# Shaping a helical minibinder for a Myxococcales carrier domain

The target, a carrier domain-containing protein from a Myxococcales bacterium (possibly just one domain of it): MNHTAEHIERLLLKEIADVCPELSASELRVDASLTADLGLDSLCLTSLFSMIKREIGAIELSSWFIRASNSGIDTIASLAEHLACAAQRRAA

The starting design, an 82-residue minibinder: NDKEFIEEFAIYIERLAEGFSKKDAEEALEFLKKKGKKSRKFRIFAEAFEIEIDEYEELDPEEFKKELREFYEAILEEIENQ

This is the structural model for those sequences.
Amino acid sequence: MNHTAEHIERLLLKEIADVCPELSASELRVDASLTADLGLDSLCLTSLFSMIKREIGAIELSSWFIRASNSGIDTIASLAEHLACAAQRRAA
Amino acid sequence: NDKEFIEEFAIYIERLAEGFSKKDAEEALEFLKKKGKKSRKFRIFAEAFEIEIDEYEELDPEEFKKELREFYEAILEEIENQ
Repeated sequence: MNHTAEHIERLLLKEIADVCPELSASELRVDASLTADLGLDSLCLTSLFSMIKREIGAIELSSWFIRASNSGIDTIASLAEHLACAAQRRAA
Repeated sequence: NDKEFIEEFAIYIERLAEGFSKKDAEEALEFLKKKGKKSRKFRIFAEAFEIEIDEYEELDPEEFKKELREFYEAILEEIENQ
């Protein structure tokens, strides 16, 4: 049960590819913005966040999403880092 | 403008804070969606709120009020930083 940012990045990439099959492998970069670059709609975002809650835990995501998406830093890498930090605090 | 948004949205937030109601939550979501039709910033607010509604329904009243306050504060902070 290892929730490193690198492990979480791989989980996010897999789930995004599953819920948005129209995205190519070259588009799924960890520095791509979920909303600005990947263009995830609310259906994809809901599925992604549901997986996060199921696999990692009930971690607060709305504050991160609002801040990161409006600033254009809502990347897979940024989300993974947020989740890794939050998961460590819950496990402690 | 942002001040009018804050004042109007606060009405929905106060209504929800009195006790979670799916009807009140859907009304707040529709308000956000209307604002989001012409603004990416407000569309993001609507998307974030839509994701949270299912979680709010399952929280006990104290946790719901805390989560609702944190959501509203995140929106205010983002508007101030714009």

The site lay mainly on the target's helices, running from Ser42 to Lys53 and from Ser62 to Asn70, with loop residues such as Glu60 alongside. All structures and binding effects described here were inferred by computation, and none was observed in an experiment.

The starting design served as the first lead, although the model could not place it on the target with confidence. A script chose the changes, and each mutant was built on the current lead and compared with it.

## Helix 3 and its neighbor, helix 4

With E47M, predicted affinity rose sharply. The complex took on a defined arrangement, in which Met47, on the binder's third helix, lay against the target's Asp41 and Phe65. A glutamate there would probably have put negative charge beside an aspartate and an aromatic ring, whereas methionine offered a neutral, flexible surface. This mutant became the current lead.

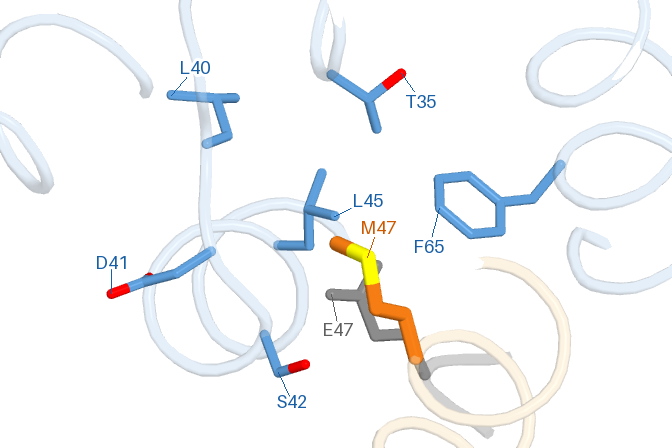
E47M, with the old side chain in gray, the new one in orange and target residues, including Asp41 and Phe65, in blue. These views use one predicted model apiece and draw its polar contacts as dashes; the description keeps to bonds found in a majority of the models.

D54R/F64V/E70A left predicted affinity about level, and the lead stayed. The binder's Asp54 had only grazed target Thr46, while the longer arginine hydrogen-bonded to Ser42 and Thr46 and leaned on Leu43. On helix 4, position 64 had no stable contact before or after, and Ala70 gave up a faint one with target Glu60. The extra hydrogen bonds brought no net benefit in this combination.

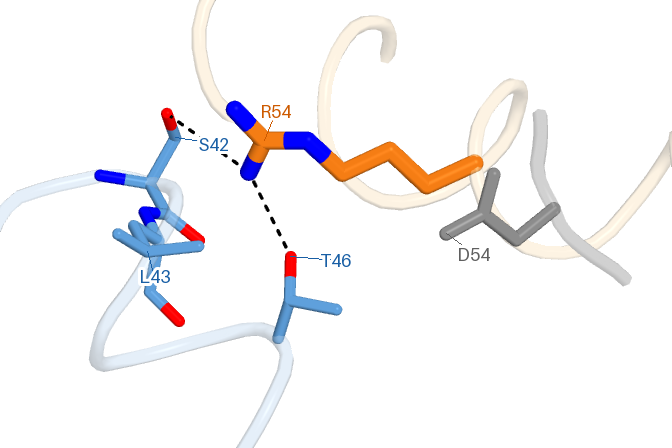
D54R beside target Ser42, Leu43 and Thr46.

K41L/F71V was expected to hurt and was set aside. On helix 3, Leu41 rested more fully on target Asn70 than the lysine had. On helix 4, Val71 kept the phenylalanine's contact with target Ile66, which the binder's Ile44 and Ala74 now reached too, while its Glu78 moved from Ile66 to Arg67. These contacts did not account for the decline.

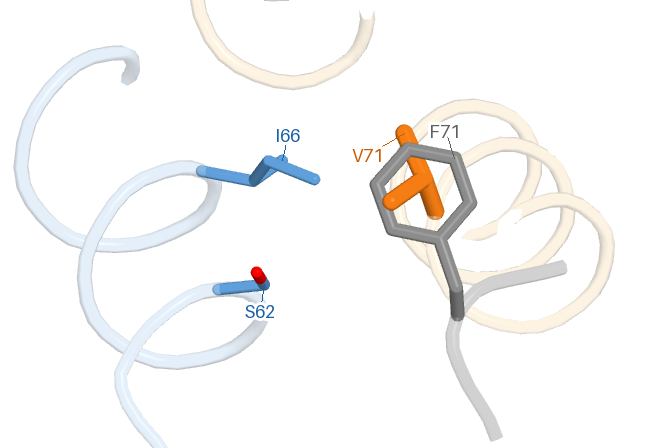
F71V with target Ser62 and Ile66.

## The patch around target Phe65 and Ile66

Predicted affinity fell steeply for I44Y/A74I/I75L, and the model lost any reliable placement of the binder. In the current lead, Ile44 of helix 3 sat against target Phe65, Ser69 and Asn70. From helix 4, Ala74 met target Ser63 and Ile75 brushed Ile66. Larger side chains at 44 and 74 may have crowded a close fit, though no single change could be blamed.

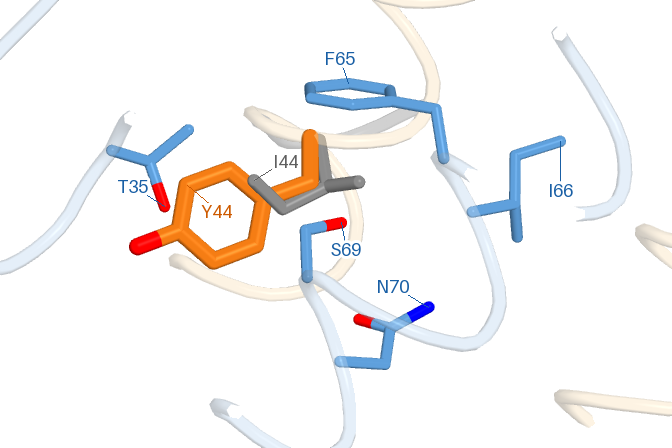
I44Y among target residues including Phe65, Ile66, Ser69 and Asn70.

A48V/E52D/E78D was also expected to hurt badly, and it too left the binding mode uncertain. The binder's Ala48 had nestled against target Phe65 and Ile66, where a branched valine might not fit. Its Glu52 had hydrogen-bonded to target Ser62, despite the like charge of nearby Glu60, and its Glu78 had touched Ile66 and Asn70. Aspartate keeps the charge but shortens the reach, which may have put those partners out of range.

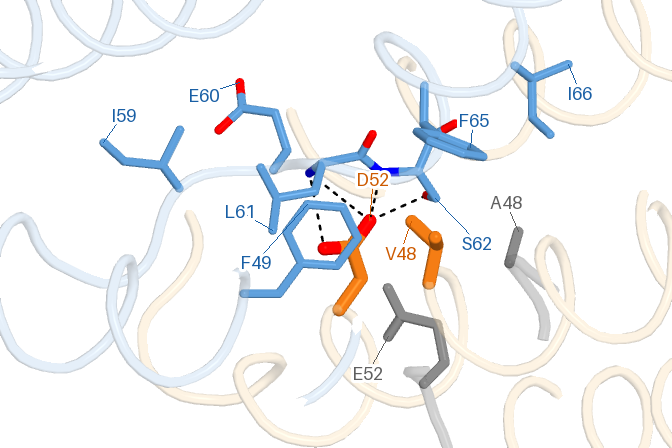
A48V and E52D near target Glu60, Ser62, Phe65 and Ile66.

M47I/A48G/E50F, all on helix 3, lowered predicted affinity. Ile47 kept target Phe65 and swapped Asp41 for Leu45, but Gly48 lost Ile66 and scarcely reached Phe65. Phe50 covered target Ser42 and Thr46 without the glutamate's hydrogen bond to Ser42. That lost bond, the missing methyl group at 48 and glycine's tendency to loosen helices were all plausible causes.

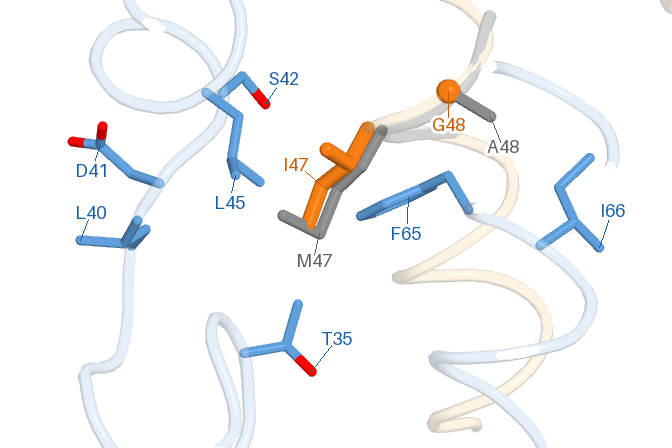
M47I and A48G with target Asp41, Leu45, Phe65 and Ile66.

## Along the target's Ser42 to Lys53 helix

M47T/D54R made no appreciable difference to predicted affinity, so Met47 and Asp54 remained. The binder's Thr47 still met target Phe65 but no longer Asp41, and Arg54 hydrogen-bonded to target Thr46 and the Ser42 backbone. Unless the changes offset each other, position 47 seemed able to manage with a much smaller neutral side chain.

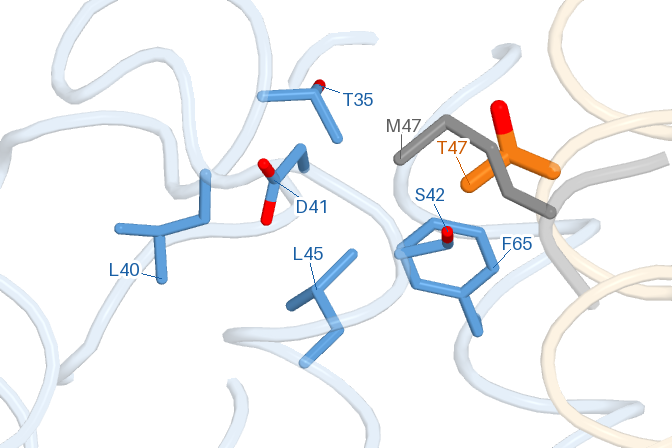
M47T with target residues including Asp41 and Phe65.

Predicted affinity held steady with E55L, which was not adopted. On helix 3, Glu55 had formed a salt bridge with target Lys53, and leucine instead lay across Thr46, Ser50 and Lys53. The binder's Glu67 took over the salt bridge and its Glu58 hydrogen-bonded to target Ser50, while Ile44 slipped off Phe65. The gains and losses apparently balanced.

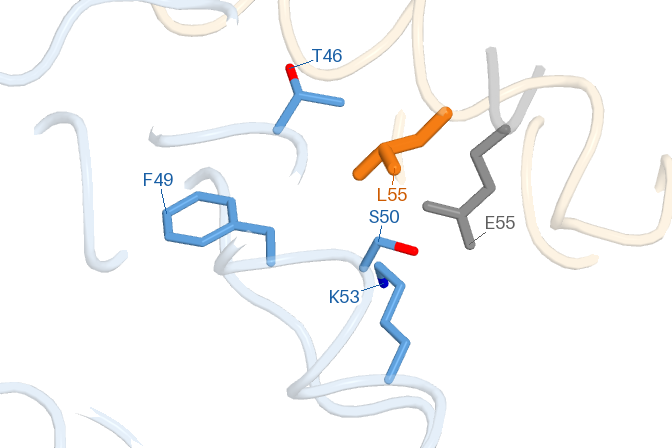
E55L facing target Thr46, Phe49, Ser50 and Lys53.

## The two ends of the interface

R40D sent predicted affinity far down. Near the start of helix 3, Arg40 had hydrogen-bonded to target Thr35 and the backbone of Ser69, whereas aspartate made no lasting contact. It is much shorter and cannot donate a hydrogen bond to a backbone carbonyl as arginine can. Since this change came alone, it suggested that Arg40 anchored this end of the interface.

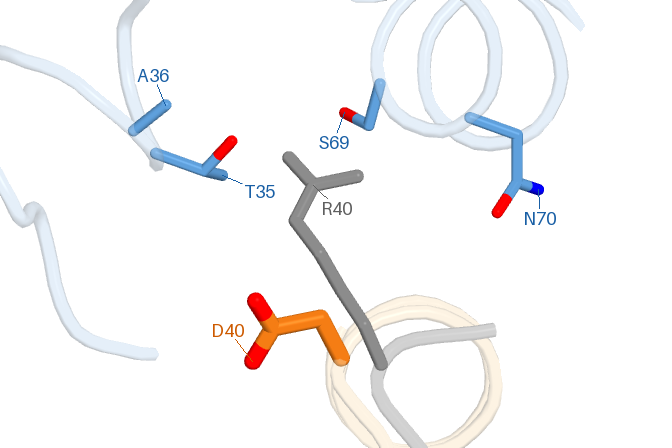
R40D near target Thr35, Ala36, Ser69 and Asn70.

K41L/D54R/I75V was expected to help and became the current lead. The binder's Leu41 and Arg54 settled against target Asn70 and Thr46 respectively, while Val75 skimmed Ile66 as the isoleucine had. Elsewhere, Arg40 gained a hydrogen bond to the target's Asn70 backbone, Ile44 reached Ile66 and Ile51 reached Ser42. Arg54 lacked the hydrogen bonds it had made in earlier mutants, so a better overall seating seemed the likelier explanation.

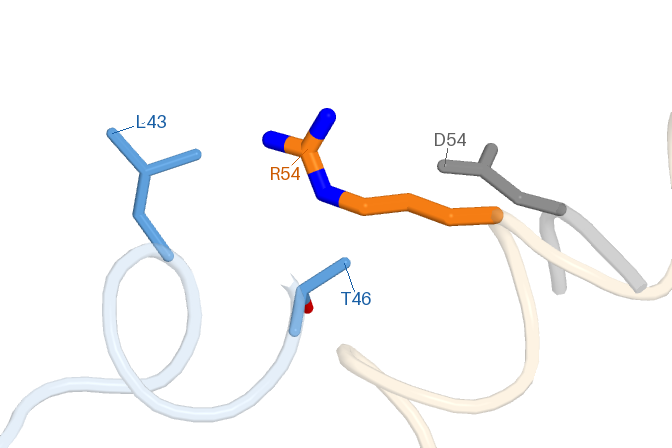
D54R beside target Leu43 and Thr46.

Predicted affinity rose again with M47T/E55L/E78I, and all three changes were carried forward. Thr47 kept target Phe65 while releasing Thr35. Leu55 spread over target Thr46, Ser50 and Lys53, as the binder's Glu67 again picked up the Lys53 salt bridge, Glu58 bonded to Ser50 and Leu59 met Lys53. On helix 4, Ile78 traded a hydrogen bond with target Asn70 for nonpolar contact with Ile66 and Arg67. Only E78I was new, but the lead had changed since the other two were tried, so the credit could not be assigned.

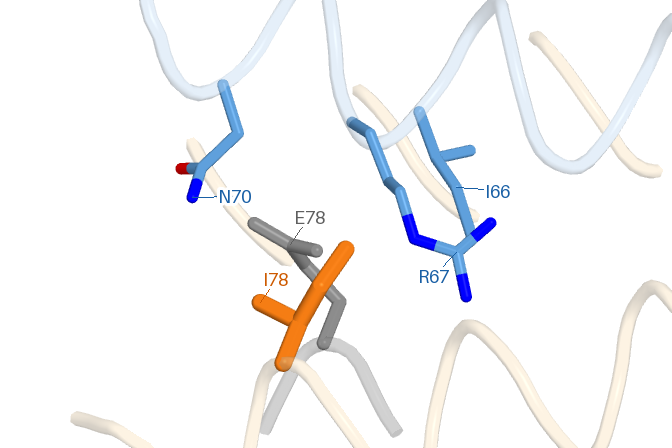
E78I with target Ile66, Arg67 and Asn70.

## Polar contacts at target Ser62 and Ser42

E52Y was expected to hurt severely. The binder's Glu52, midway along helix 3, had hydrogen-bonded to target Ser62, which the tyrosine hardly touched. The Glu50 bond to target Ser42 and the Glu67 salt bridge to Lys53 also disappeared, although Ala48 and Glu58 gained contacts. The bulky ring probably both removed a well-placed acceptor and shifted the binder on the site.

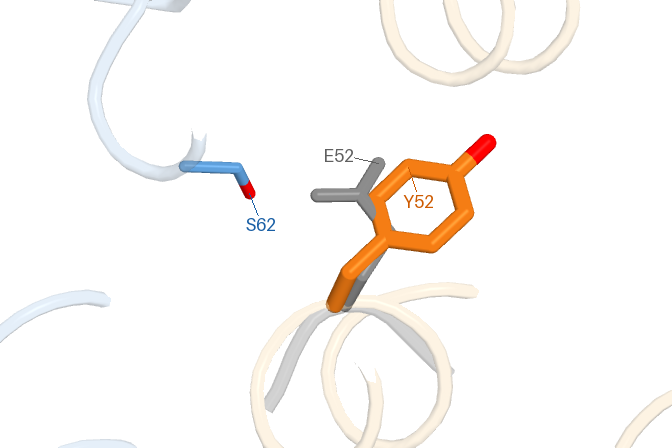
E52Y next to target Ser62.

A large fall in predicted affinity followed E50P/E63K/I78L, with no dependable model of the complex. The binder's Glu50 had hydrogen-bonded to target Ser42, Glu63 had been at the fringe near Ala58, and Ile78 had lain on Ile66 and Arg67. Proline was the main suspect, since it would remove that bond and disrupt the middle of helix 3, but it was not tested alone.

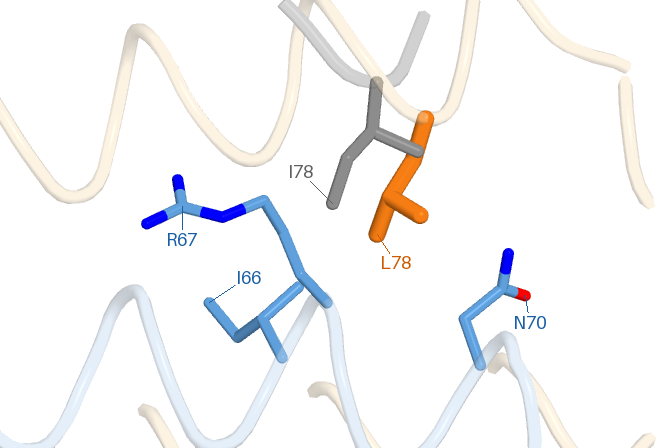
I78L with target Ile66, Arg67 and Asn70.

## Target Ile66 and the binder behind the interface

Y56K/F71V raised predicted affinity and took over as the current lead. Position 56, on helix 3, made no sustained target contact with either side chain. Val71 let go of target Ser62 but kept Ile66, around which the binder rearranged: Ala48 and Val75 closed in, Phe45 withdrew and Ile78 moved to Asn70. Leu41 also left target Asn70. F71V had earlier been part of a decline, so any benefit from the smaller side chain probably depended on its surroundings, and Lys56 may have contributed indirectly.

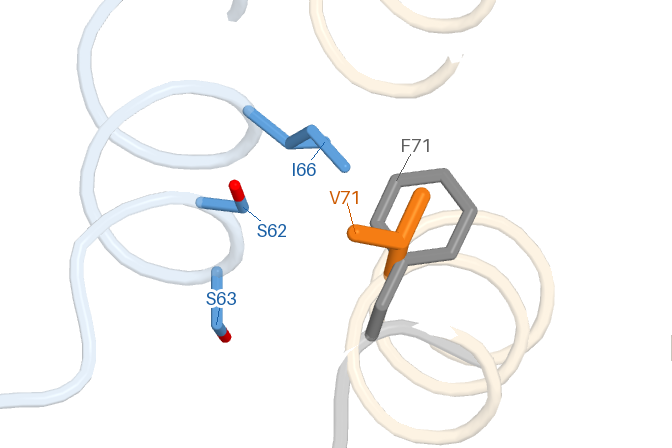
F71V with target Ser62, Ser63 and Ile66.

K34E/F45L/I53L was predicted to be roughly neutral and was not kept. Binder positions 34, on helix 2, and 53, on helix 3, stayed clear of the target, while Leu45 made only glancing contact with target Ile66. With so little altered at the interface, the flat result was understandable.

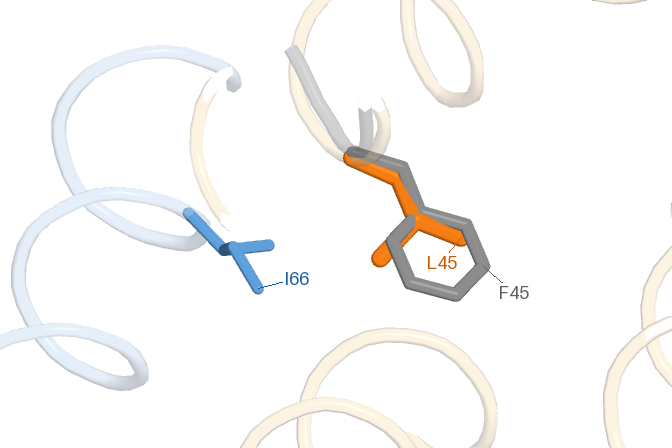
F45L near target Ile66.

With Y12M, predicted affinity dropped. Neither side chain at this helix 1 position touched the target consistently, so direct contacts offered no explanation. The tyrosine may have supported the binder's own fold.

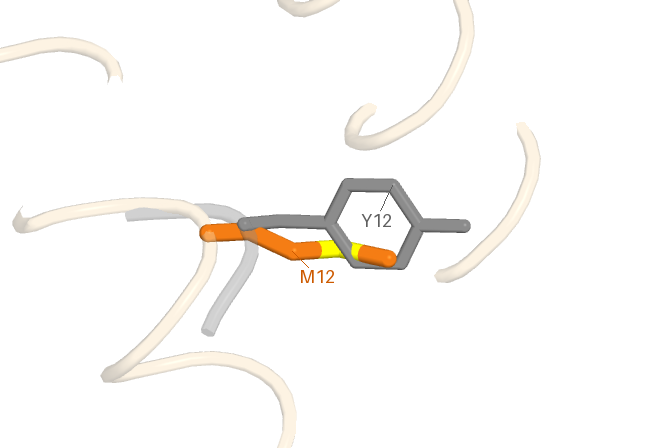
Y12M, with no target residue close enough to be drawn.

## The central face of helix 3

I44F/T47H was expected to weaken binding. The binder's Phe44 kept target Phe65, Ser69 and Asn70 but exchanged Ile66 for Thr35, and His47 hydrogen-bonded to Ser42 while staying on Phe65. Meanwhile, Ala48 came away from target Phe65, Val71 from Ile66 and Ile51 from Ser42. The two rings may have propped the binder off the hydrophobic patch, at a cost the new hydrogen bond did not repay.

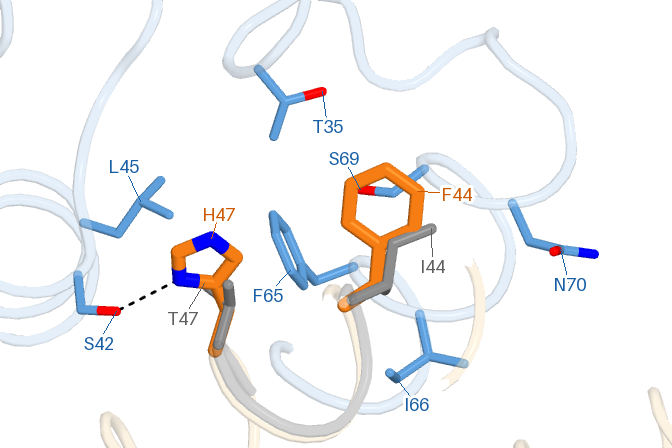
I44F and T47H with target residues including Thr35, Ser42, Phe65 and Ile66.

Predicted affinity declined for R54N/L55Q/V71F. The binder's Asn54 hydrogen-bonded to target Thr46 and Gln55 to Ser50, but the leucine's nonpolar cover of both was gone. Phe71 again spanned target Ser62 and Ile66. Among other shifts, Arg40 lost its bond to the target's Asn70 backbone, Ile44 left Phe65 and the binder's Glu67 approached the like-charged target Glu60. Once more, new hydrogen bonds seemed not to compensate for losses elsewhere.

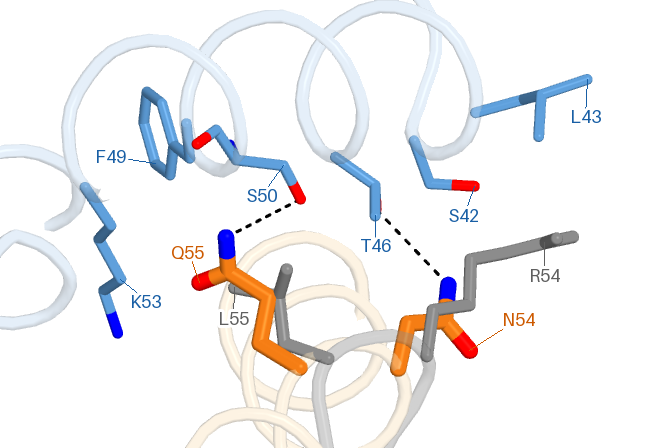
L55Q and R54N along target Ser42, Thr46, Ser50 and Lys53.

A48G/I51E caused a steep drop in predicted affinity, and the binder could no longer be positioned reliably. Its Ala48 had fitted against target Phe65 and Ile66, and its Ile51 against Ser42, Leu45 and Phe49. Burying a charge beside that leucine and phenylalanine would be costly. The earlier Gly48 mutant had kept a defined complex, which pointed toward Glu51 without proving it responsible.

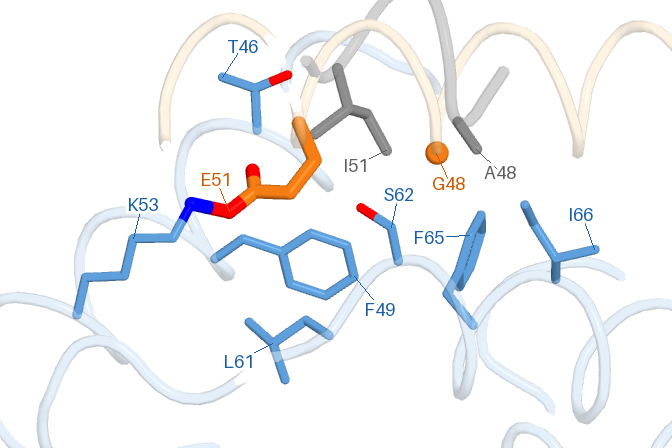
I51E and A48G near target Phe49, Phe65 and Ile66.

## What this target wants from a binder

The best design was the Y56K/F71V mutant, which differed from the start by K41L/E47T/D54R/E55L/Y56K/F71V/I75V/E78I. It had a confidently modelled interface and far higher predicted affinity than the starting design.

Its sequence: NDKEFIEEFAIYIERLAEGFSKKDAEEALEFLKKKGKKSRLFRIFATAFEIEIRLKEELDPEEFKKELREVYEAVLEIIENQ

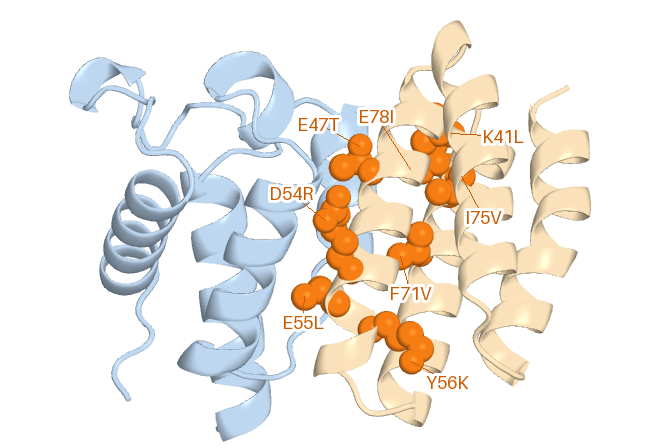
The whole final complex, with the target in pale blue, the binder in pale orange and the side chains that differ from the start as orange spheres.

The predictions favored a close-fitting, mostly nonpolar center on helix 3. That meant Ile44 and a small Ala48 against target Phe65 and Ile66, a neutral residue such as threonine or methionine at 47, and Ile51 against target Leu45 and Phe49. Helix 4 completed the cover of target Ile66 with the compact Val71, Ala74 and Val75, with Ile78 beside target Asn70. Farther along helix 3, Arg54 and Leu55 lay over target Thr46. Most of these preferences came from combined changes and were correspondingly tentative.

Around that center, the predictions favored long polar side chains. The clearest cases were Arg40, reaching the backbone of target Ser69 and Asn70, and Glu52, reaching Ser62. The final model also paired the binder's Glu50 and Glu58 with target Ser42 and Ser50, and its Glu67 and Glu77 with target Lys53 and Arg67.

The single changes argued against an acid at binder position 40 or 47, tyrosine at 52 and methionine in place of Tyr12. The combined changes cautioned against aromatic rings at 44, glycine or valine at 48, proline at 50 and a charge at 51. Extra hydrogen bonds did not reliably raise predicted affinity, and the predictions tended to favor designs that kept both the snug center and its polar anchors.